Substitutions in a nanobody against a Burkholderiaceae membrane protein

The target is a membrane protein from Burkholderiaceae, possibly a single domain of it: MPLRSLLRRAANCALAGAIGLAAAPAFARPGIDGVRFDPARTVRYQCDEGKQLTVRYFNSTDNQIAILRLDGKPLLFVSVLTGSGARYAHGAHLWITKGDEGMLEDLTKGENAPPVYANCRAVK

The starting nanobody, numbered sequentially rather than by an antibody scheme: QVQLVESGGGLVQAGGSLRLSCTASGYNISTATMAWYRQAPGKERELVAAIIGEGYRVYADSVKGRFTISRDNTKNTVSLQMDSLKPEDTAVYYCNARPEFRRSPSQYKFWGQGTQVTVSS

In silico complex, binder last:
Amino acid sequence: MPLRSLLRRAANCALAGAIGLAAAPAFARPGIDGVRFDPARTVRYQCDEGKQLTVRYFNSTDNQIAILRLDGKPLLFVSVLTGSGARYAHGAHLWITKGDEGMLEDLTKGENAPPVYANCRAVK
Amino acid sequence: QVQLVESGGGLVQAGGSLRLSCTASGYNISTATMAWYRQAPGKERELVAAIIGEGYRVYADSVKGRFTISRDNTKNTVSLQMDSLKPEDTAVYYCNARPEFRRSPSQYKFWGQGTQVTVSS
């Protein structure tokens, strides 16, 4: 009676099962074409008229972006030069922050239009 | 007090060019959102072009490829080069300045008095 049949079956099943479960690689930092960002900082804002806005900020040494969800779509806003606080743009939309305050402007709106999201404040 | 003074408007034939200028006083435009809006008779004022920070530029679809906004920080001036003009471009053109952050909306939108552009067929 061959000893080989029990031991080899158990060994082969164990080895075959181990080979089939390759570990997924650890997630790398988010990046685009060599620009690598720190993990996102997510901030929820409470704004006028009961509106809420969630903004995800991504930063690298030389780059800053924000992701805003507008009308159900995630939109990438790029940082633009400002003297104080931060300012981000996507098309004619302008997300402006200072400290824990923010507002979203739509430059296509008329002379008297309020910000699309007014008097936003960061919540915990 | 902030003043915005537009110049360079006038009458031009279709296909022609004009260059508008807006000079600011009492306010440094280098980091502001500067824009040109236009208003034709019976229509709402609409965005034509904006320049934000160093060089982020926005254009209305109707003027893309024909108009160019630029900023000269040494002259505290924003300009609009308008090429290939069409009768539909006929309007009063207004310079607008929006400072960086605003807690009181009524205090932070500055407008010029406007300059007429008329494009004849």

All structures and binding outcomes here are computed predictions, not measurements.

1. The first mutant has phenylalanine in place of Glu100, a binder CDR3 residue that hydrogen-bonds to the target's Thr82 and the backbone of Gly83 and Ser84. The substitution is predicted to be neutral, and the starting design remains the incumbent. The ring lies against target Gly85, Arg87 and Ile96, so new packing may offset the lost hydrogen bonds.

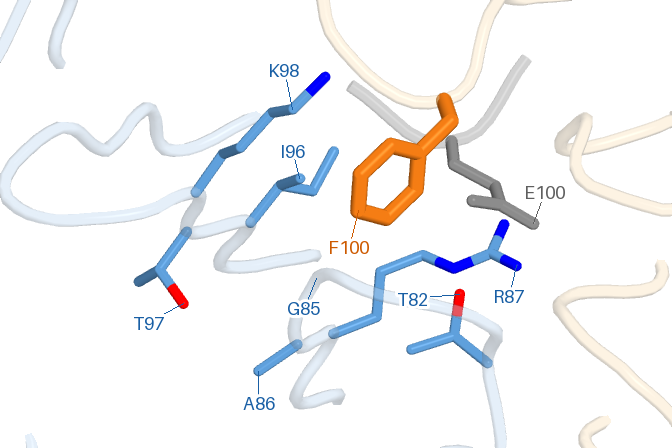
Phenylalanine (orange) in place of Glu100 (gray), with target residues in blue, including Thr82, Arg87 and Ile96. In every panel, a dashed line is a polar contact in that particular model; the text follows the consensus of the predictions, so the two can differ.

2. The binder takes valine in place of Thr33, which rests on target Leu94 and Leu107 from CDR1, and asparagine in place of Phe101, which contacts target Ile96, Thr97, Lys98 and Glu101. Predicted affinity increases, and this mutant becomes the incumbent. Valine keeps both leucine contacts, and a methyl plausibly suits them better than a hydroxyl. Asn101 finds no lasting partner, while binder Pro105 gains target Met103. Either substitution could be responsible.

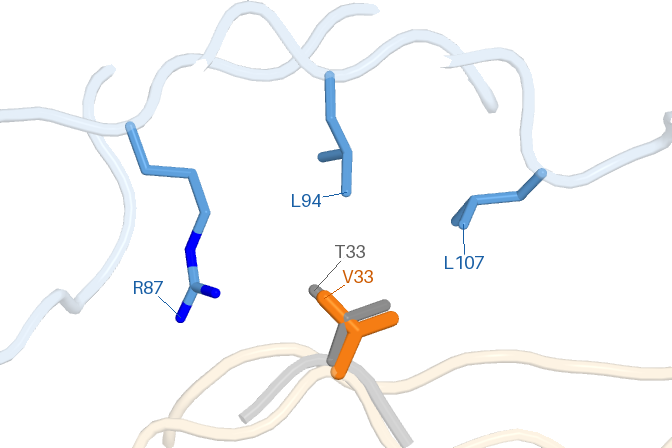
Valine in place of Thr33, with target Arg87, Leu94 and Leu107.

3. Methionine in place of Val33, the binder residue on the leucine pair, is combined with aspartate in place of Tyr56. This CDR2 tyrosine covers target Val78, Val80 and Ala89 and hydrogen-bonds to the backbone of Gly91. The mutant comes out far behind in the prediction. The pose shifts, methionine trades target Leu107 for Arg87 and Ile96, and aspartate retains only Val80. A charge probably suits that nonpolar patch poorly, though the longer methionine may also contribute.

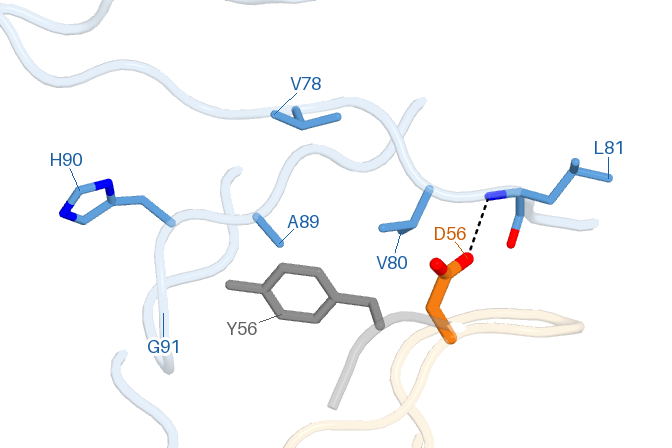
Aspartate in place of Tyr56, with target Val78, Val80, Ala89 and Gly91.

4. CDR3 receives glycine in place of Pro99, which has no persistent target contact, and aspartate in place of Glu100, the partner of the target's Thr82–Ser84 loop. The modelled interface improves, and both substitutions are carried forward. The glycine backbone hydrogen-bonds to target Arg87, while aspartate keeps only the packing on Gly83. Binder Thr31 and Val33 gain target Gly83 and Arg87, respectively. Removing proline may let CDR3 settle differently, but the two effects cannot be separated.

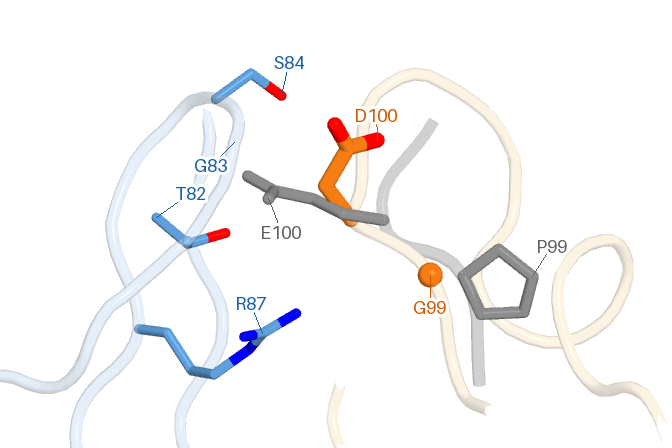
Glycine in place of Pro99 and aspartate in place of Glu100, with target Thr82, Gly83, Ser84 and Arg87.

5. This mutant has alanine in place of Gly99, the binder residue whose backbone bonds to target Arg87. It comes out ahead in the prediction and becomes the incumbent. Alanine holds no contact itself, but binder Asp100 gains a hydrogen bond to target Ser84 and a salt bridge to Lys98, and binder Asn101 forms a backbone hydrogen bond with the same lysine. Less flexible than glycine and less constrained than proline, alanine probably helps position its neighbors.

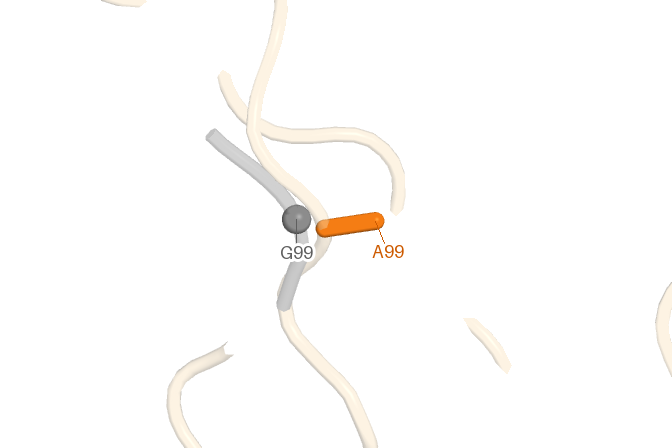
Alanine in place of Gly99, with no target residue near enough to be drawn.

6. The binder takes proline in place of Tyr56, which covers the target's Val78, Val80 and Ala89, and methionine in place of Arg103, which grazes target Glu101. Predicted affinity decreases sharply. In a shifted pose, the methionine lies across target Ile96, Lys98 and Glu101 through Met103, but proline makes no sustained contact. The added CDR3 packing apparently fails to make up for the missing ring, and proline may also distort CDR2.

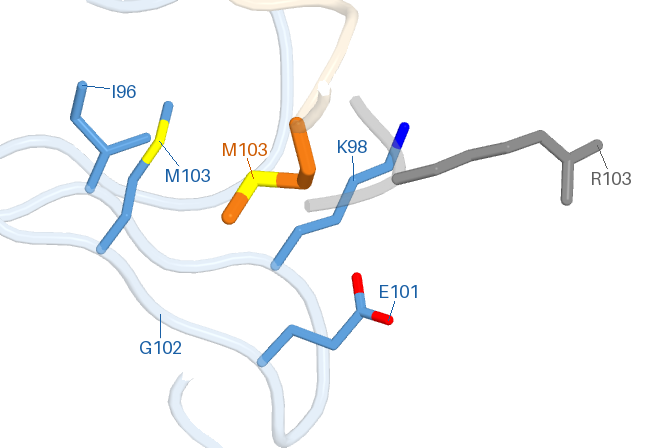
Methionine in place of Arg103, with target Ile96, Lys98, Glu101 and Met103 and the old binder laid onto the new pose.

7. Serine in place of Asp100 is paired with histidine in place of Pro105. The binder's aspartate links the target's Thr82–Ser84 loop to Lys98, and its proline rests on target Ile96, Lys98 and Glu101 through Met103. The pair is predicted to be strongly deleterious. Serine still bonds to the loop backbone but cannot form the salt bridge. Histidine hydrogen-bonds to target Glu101 but leaves Ile96 and Lys98. Either loss could explain the result.

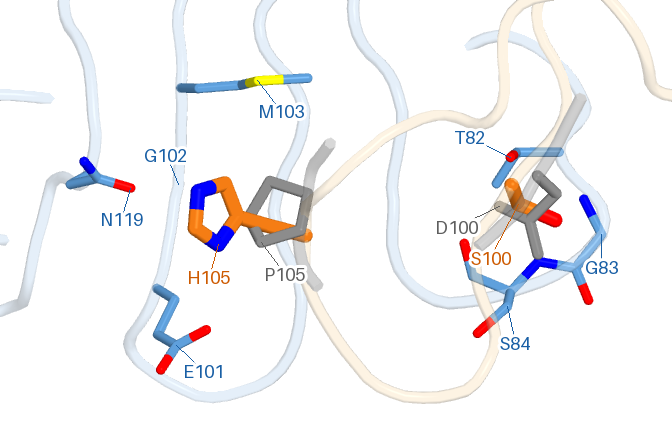
Serine in place of Asp100 and histidine in place of Pro105, with target Thr82, Ser84, Glu101 and Met103.

8. CDR2 receives lysine in place of Gly53, which only brushes target Leu81. The modelled interface deteriorates greatly. Lysine reaches target Val80 and the backbone of Ser79, but the pose shifts, and binder Tyr56 and Val58 lose target Val80 and Gly91, respectively. A long side chain here seems to displace its neighbors.

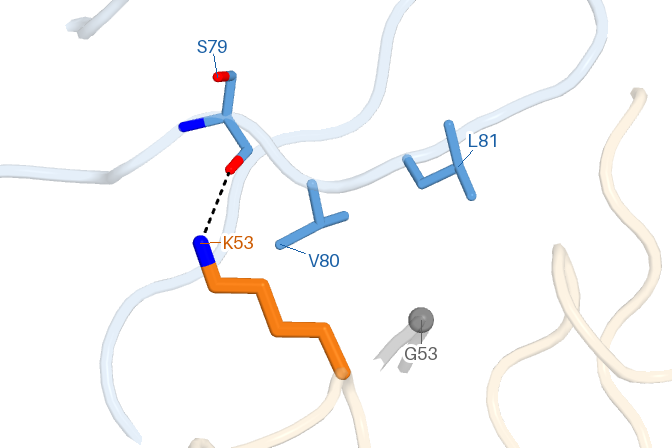
Lysine in place of Gly53, with target Ser79, Val80 and Leu81.

9. The binder has threonine in place of Val33, which touches target Arg87, Leu94 and Leu107, and phenylalanine in place of Asn101, whose backbone bonds to target Lys98. These reversions come out far behind in the prediction. Threonine keeps the leucines but loses the arginine. Phenylalanine spreads from target Ile96 to Met103, while binder Asp100 loses target Thr82 and Gly83. The ring may pull CDR3 off that loop.

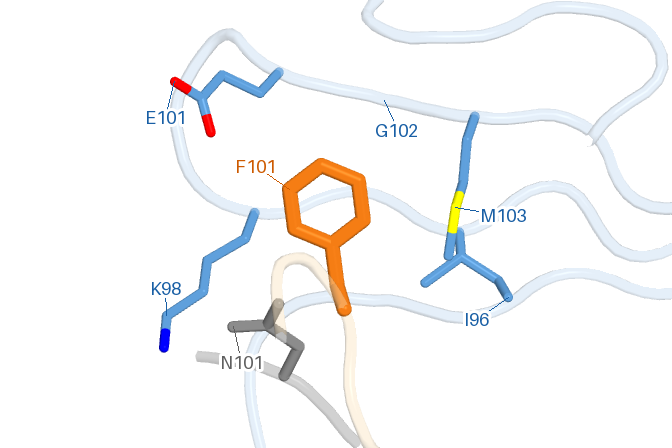
Phenylalanine in place of Asn101, with target Ile96, Lys98, Glu101 and Met103 and the old binder laid onto the new pose.

10. The sole substitution is alanine in place of Tyr56, the binder residue on target Val78, Val80, Ala89 and Gly91. Predicted affinity decreases. Alanine holds none of these contacts, which suggests that the tyrosine's broad ring and hydrogen bond contribute in their own right.

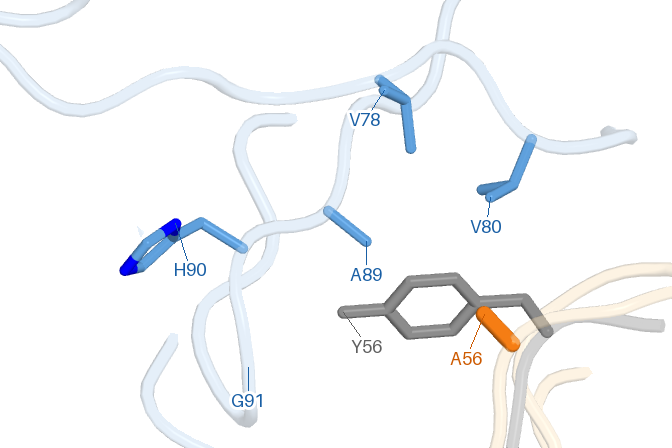
Alanine in place of Tyr56, with target Val78, Val80, Ala89 and Gly91.

11. The binder takes glutamine in place of Ala32, at the fringe of target Arg87, and leucine in place of Ile52, which sits against target Val80, Arg87 and Leu94. The combination is predicted to be highly deleterious. Glutamine makes only glancing contacts, leucine loses the arginine, and binder Asp100 loses its salt bridge to target Lys98. Altered bulk or branching may disturb the fit, though neither substitution is isolated.

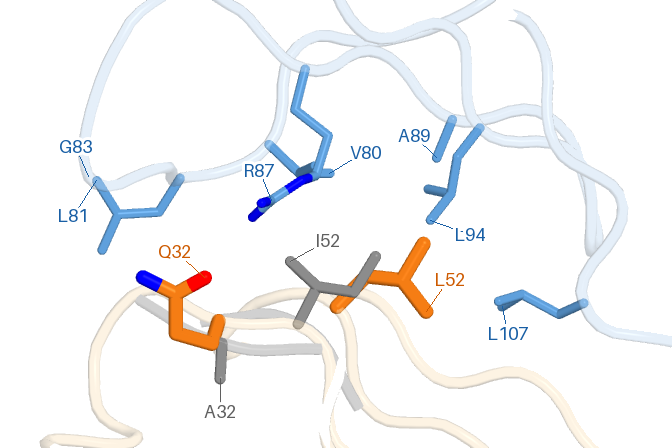
Glutamine in place of Ala32 and leucine in place of Ile52, with target Val80, Arg87 and Leu94.

12. This mutant carries only phenylalanine in place of Asn101, the binder's backbone partner for target Lys98. The modelled interface deteriorates. The ring occupies the target surface from Ile96 to Met103, while binder Pro105 loses Ile96 and Lys98 there and binder Asp100 loses its salt bridge. Phenylalanine thus appears to compete with its own neighbors. The larger decline in mutant 9 suggests that valine at binder position 33 also helps.

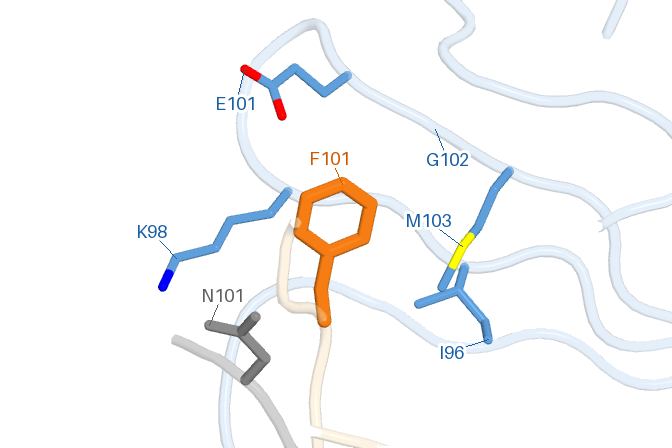
Phenylalanine in place of Asn101, with target Ile96, Lys98, Glu101 and Met103.

13. CDR3 receives asparagine in place of Arg98, which forms a salt bridge with target Glu105 and leans on Leu107. The mutant comes out behind in the prediction. Asparagine only skims target Arg87 and Leu107, and probably lacks both the reach and the charge to engage the glutamate.

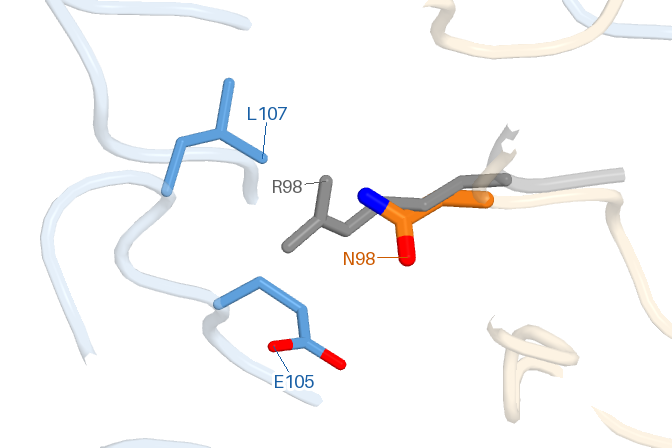
Asparagine in place of Arg98, with target Glu105 and Leu107.

14. Aspartate in place of Ala32 accompanies valine in place of Ser106. These binder residues lightly touch target Arg87 and Met103, respectively. Predicted affinity is essentially unchanged, and the incumbent stays. Both contacts remain marginal, suggesting that a complementary charge or nonpolar group adds little unless it engages its partner closely.

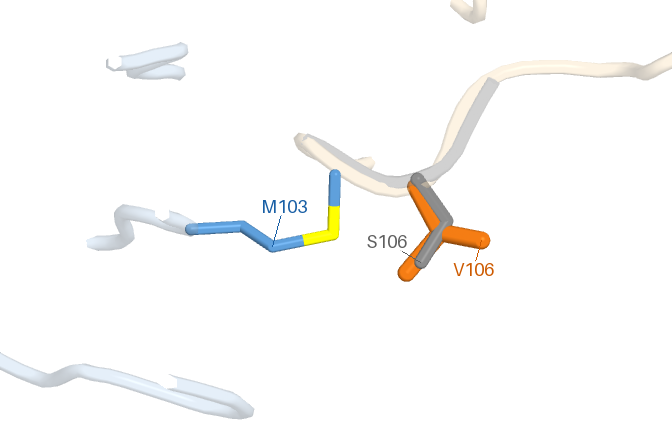
Valine in place of Ser106, with target Met103.

15. The binder has leucine in place of Tyr56, on the target patch around Val80, and glycine in place of Asp100, between the target's Thr82–Ser84 loop and Lys98. Predicted affinity decreases steeply. Leucine hardly reaches the patch, and glycine keeps no stable contact. Both anchors seem weakened, and nonpolar character alone appears insufficient to reproduce the tyrosine's contacts.

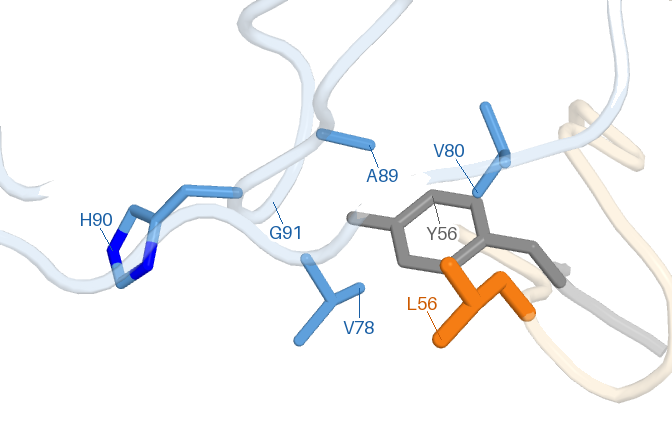
Leucine in place of Tyr56, with target Val78, Val80, Ala89 and Gly91.

16. Serine in place of Thr31 is combined with serine in place of Asn101. The binder's threonine lies against target Leu81, Thr82 and Gly83, and the two residues make backbone hydrogen bonds to target Arg87 and Lys98, respectively. The modelled interface deteriorates severely. Both bonds survive, but the threonine's packing disappears and binder Ile52 loses target Val80 and Arg87. The missing methyl is a plausible cause, although the other serine may share responsibility.

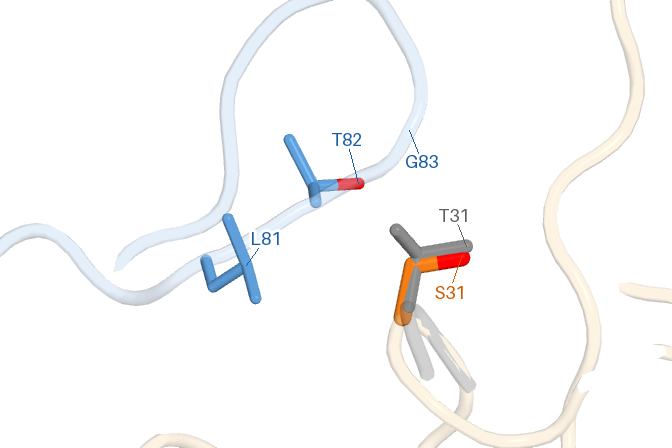
Serine in place of Thr31, with target Leu81, Thr82 and Gly83.

17. The binder takes arginine in place of Val33, which meets target Arg87, Leu94 and Leu107, and isoleucine in place of Arg98, the partner of target Glu105. The mutant comes out far behind in the prediction. No reliable pose emerges, so its contacts cannot be read. On chemical grounds, the new arginine would crowd the leucines and repel target Arg87, while isoleucine cannot form a salt bridge.

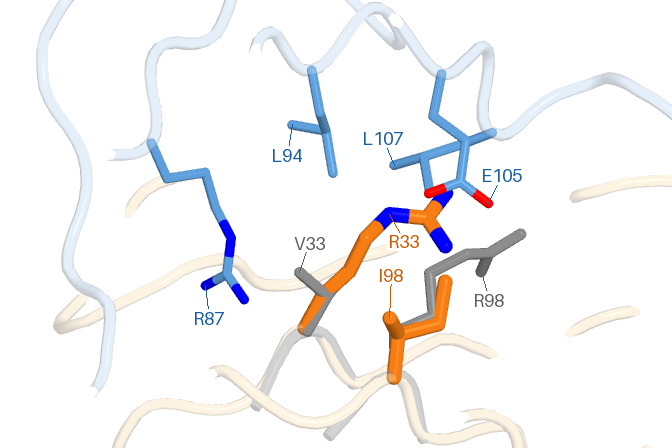
Arginine in place of Val33 and isoleucine in place of Arg98, laid onto the earlier design's pose, with target Arg87, Leu94, Glu105 and Leu107.

18. The binder has phenylalanine in place of Tyr56, which reaches from target Val78 to Gly91, and asparagine in place of Asp100, which bonds to target Thr82, Ser84 and Lys98. These conservative substitutions are predicted to be strongly deleterious. Phenylalanine keeps target Val80 and Ala89 but loses Val78 and the Gly91 hydrogen bond. Asparagine bonds to target Thr82 and Arg87, without the salt bridge. The hydroxyl, the charge or both probably matter.

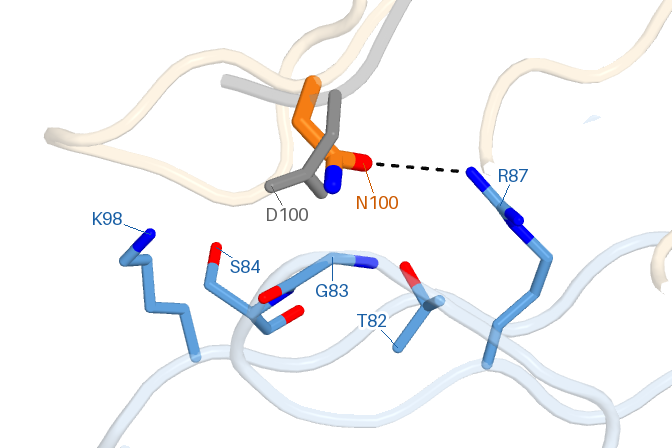
Asparagine in place of Asp100, with target Thr82, Ser84, Arg87 and Lys98.

The best design is mutant 5, whose predicted affinity is far above that of the start. It carries Val33, Ala99, Asp100 and Asn101, and its interface is modelled with confidence: QVQLVESGGGLVQAGGSLRLSCTASGYNISTAVMAWYRQAPGKERELVAAIIGEGYRVYADSVKGRFTISRDNTKNTVSLQMDSLKPEDTAVYYCNARADNRRSPSQYKFWGQGTQVTVSS

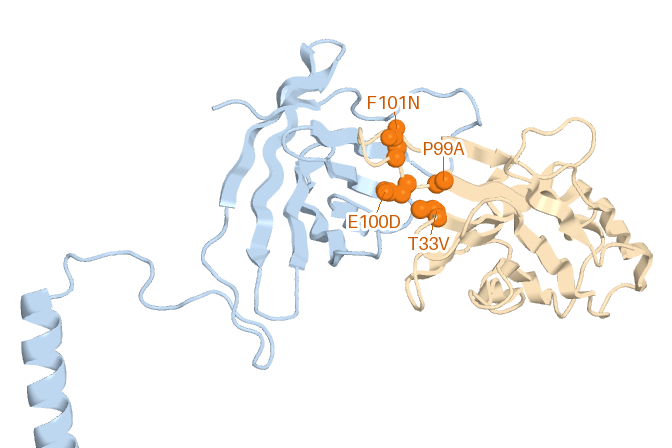
The final complex, with the target pale blue, the binder pale orange and the side chains that differ from the start as orange spheres.

Against this target, the predictions favor compact nonpolar packing combined with well-placed polar bonds. Binder Tyr56 covers target Val78, Val80 and Ala89 and bonds to Gly91, while binder Val33 and Ile52 cover the surface around target Leu94 and Arg87. Binder Thr31 rests on the target's Leu81–Gly83 stretch. In CDR3, the predictions favor arginine at 98 for target Glu105, aspartate at 100 for the target's Thr82–Ser84 loop and Lys98, and alanine at 99, apparently to position that aspartate. Asparagine at binder position 101 seems to leave room for Pro105 on the target's Ile96 and Met103. The framework adds contacts with target Leu107, Thr108 and Glu111, which no mutant tests directly.

The predictions disfavor trimming binder Tyr56, removing the charge of Arg98, or placing lysine at 53 or phenylalanine at 101. Mutants with long side chains at binder position 33 or a neutral replacement for Asp100 also fall behind, though each carries a second substitution. Above all, they argue against adding contacts that displace existing ones.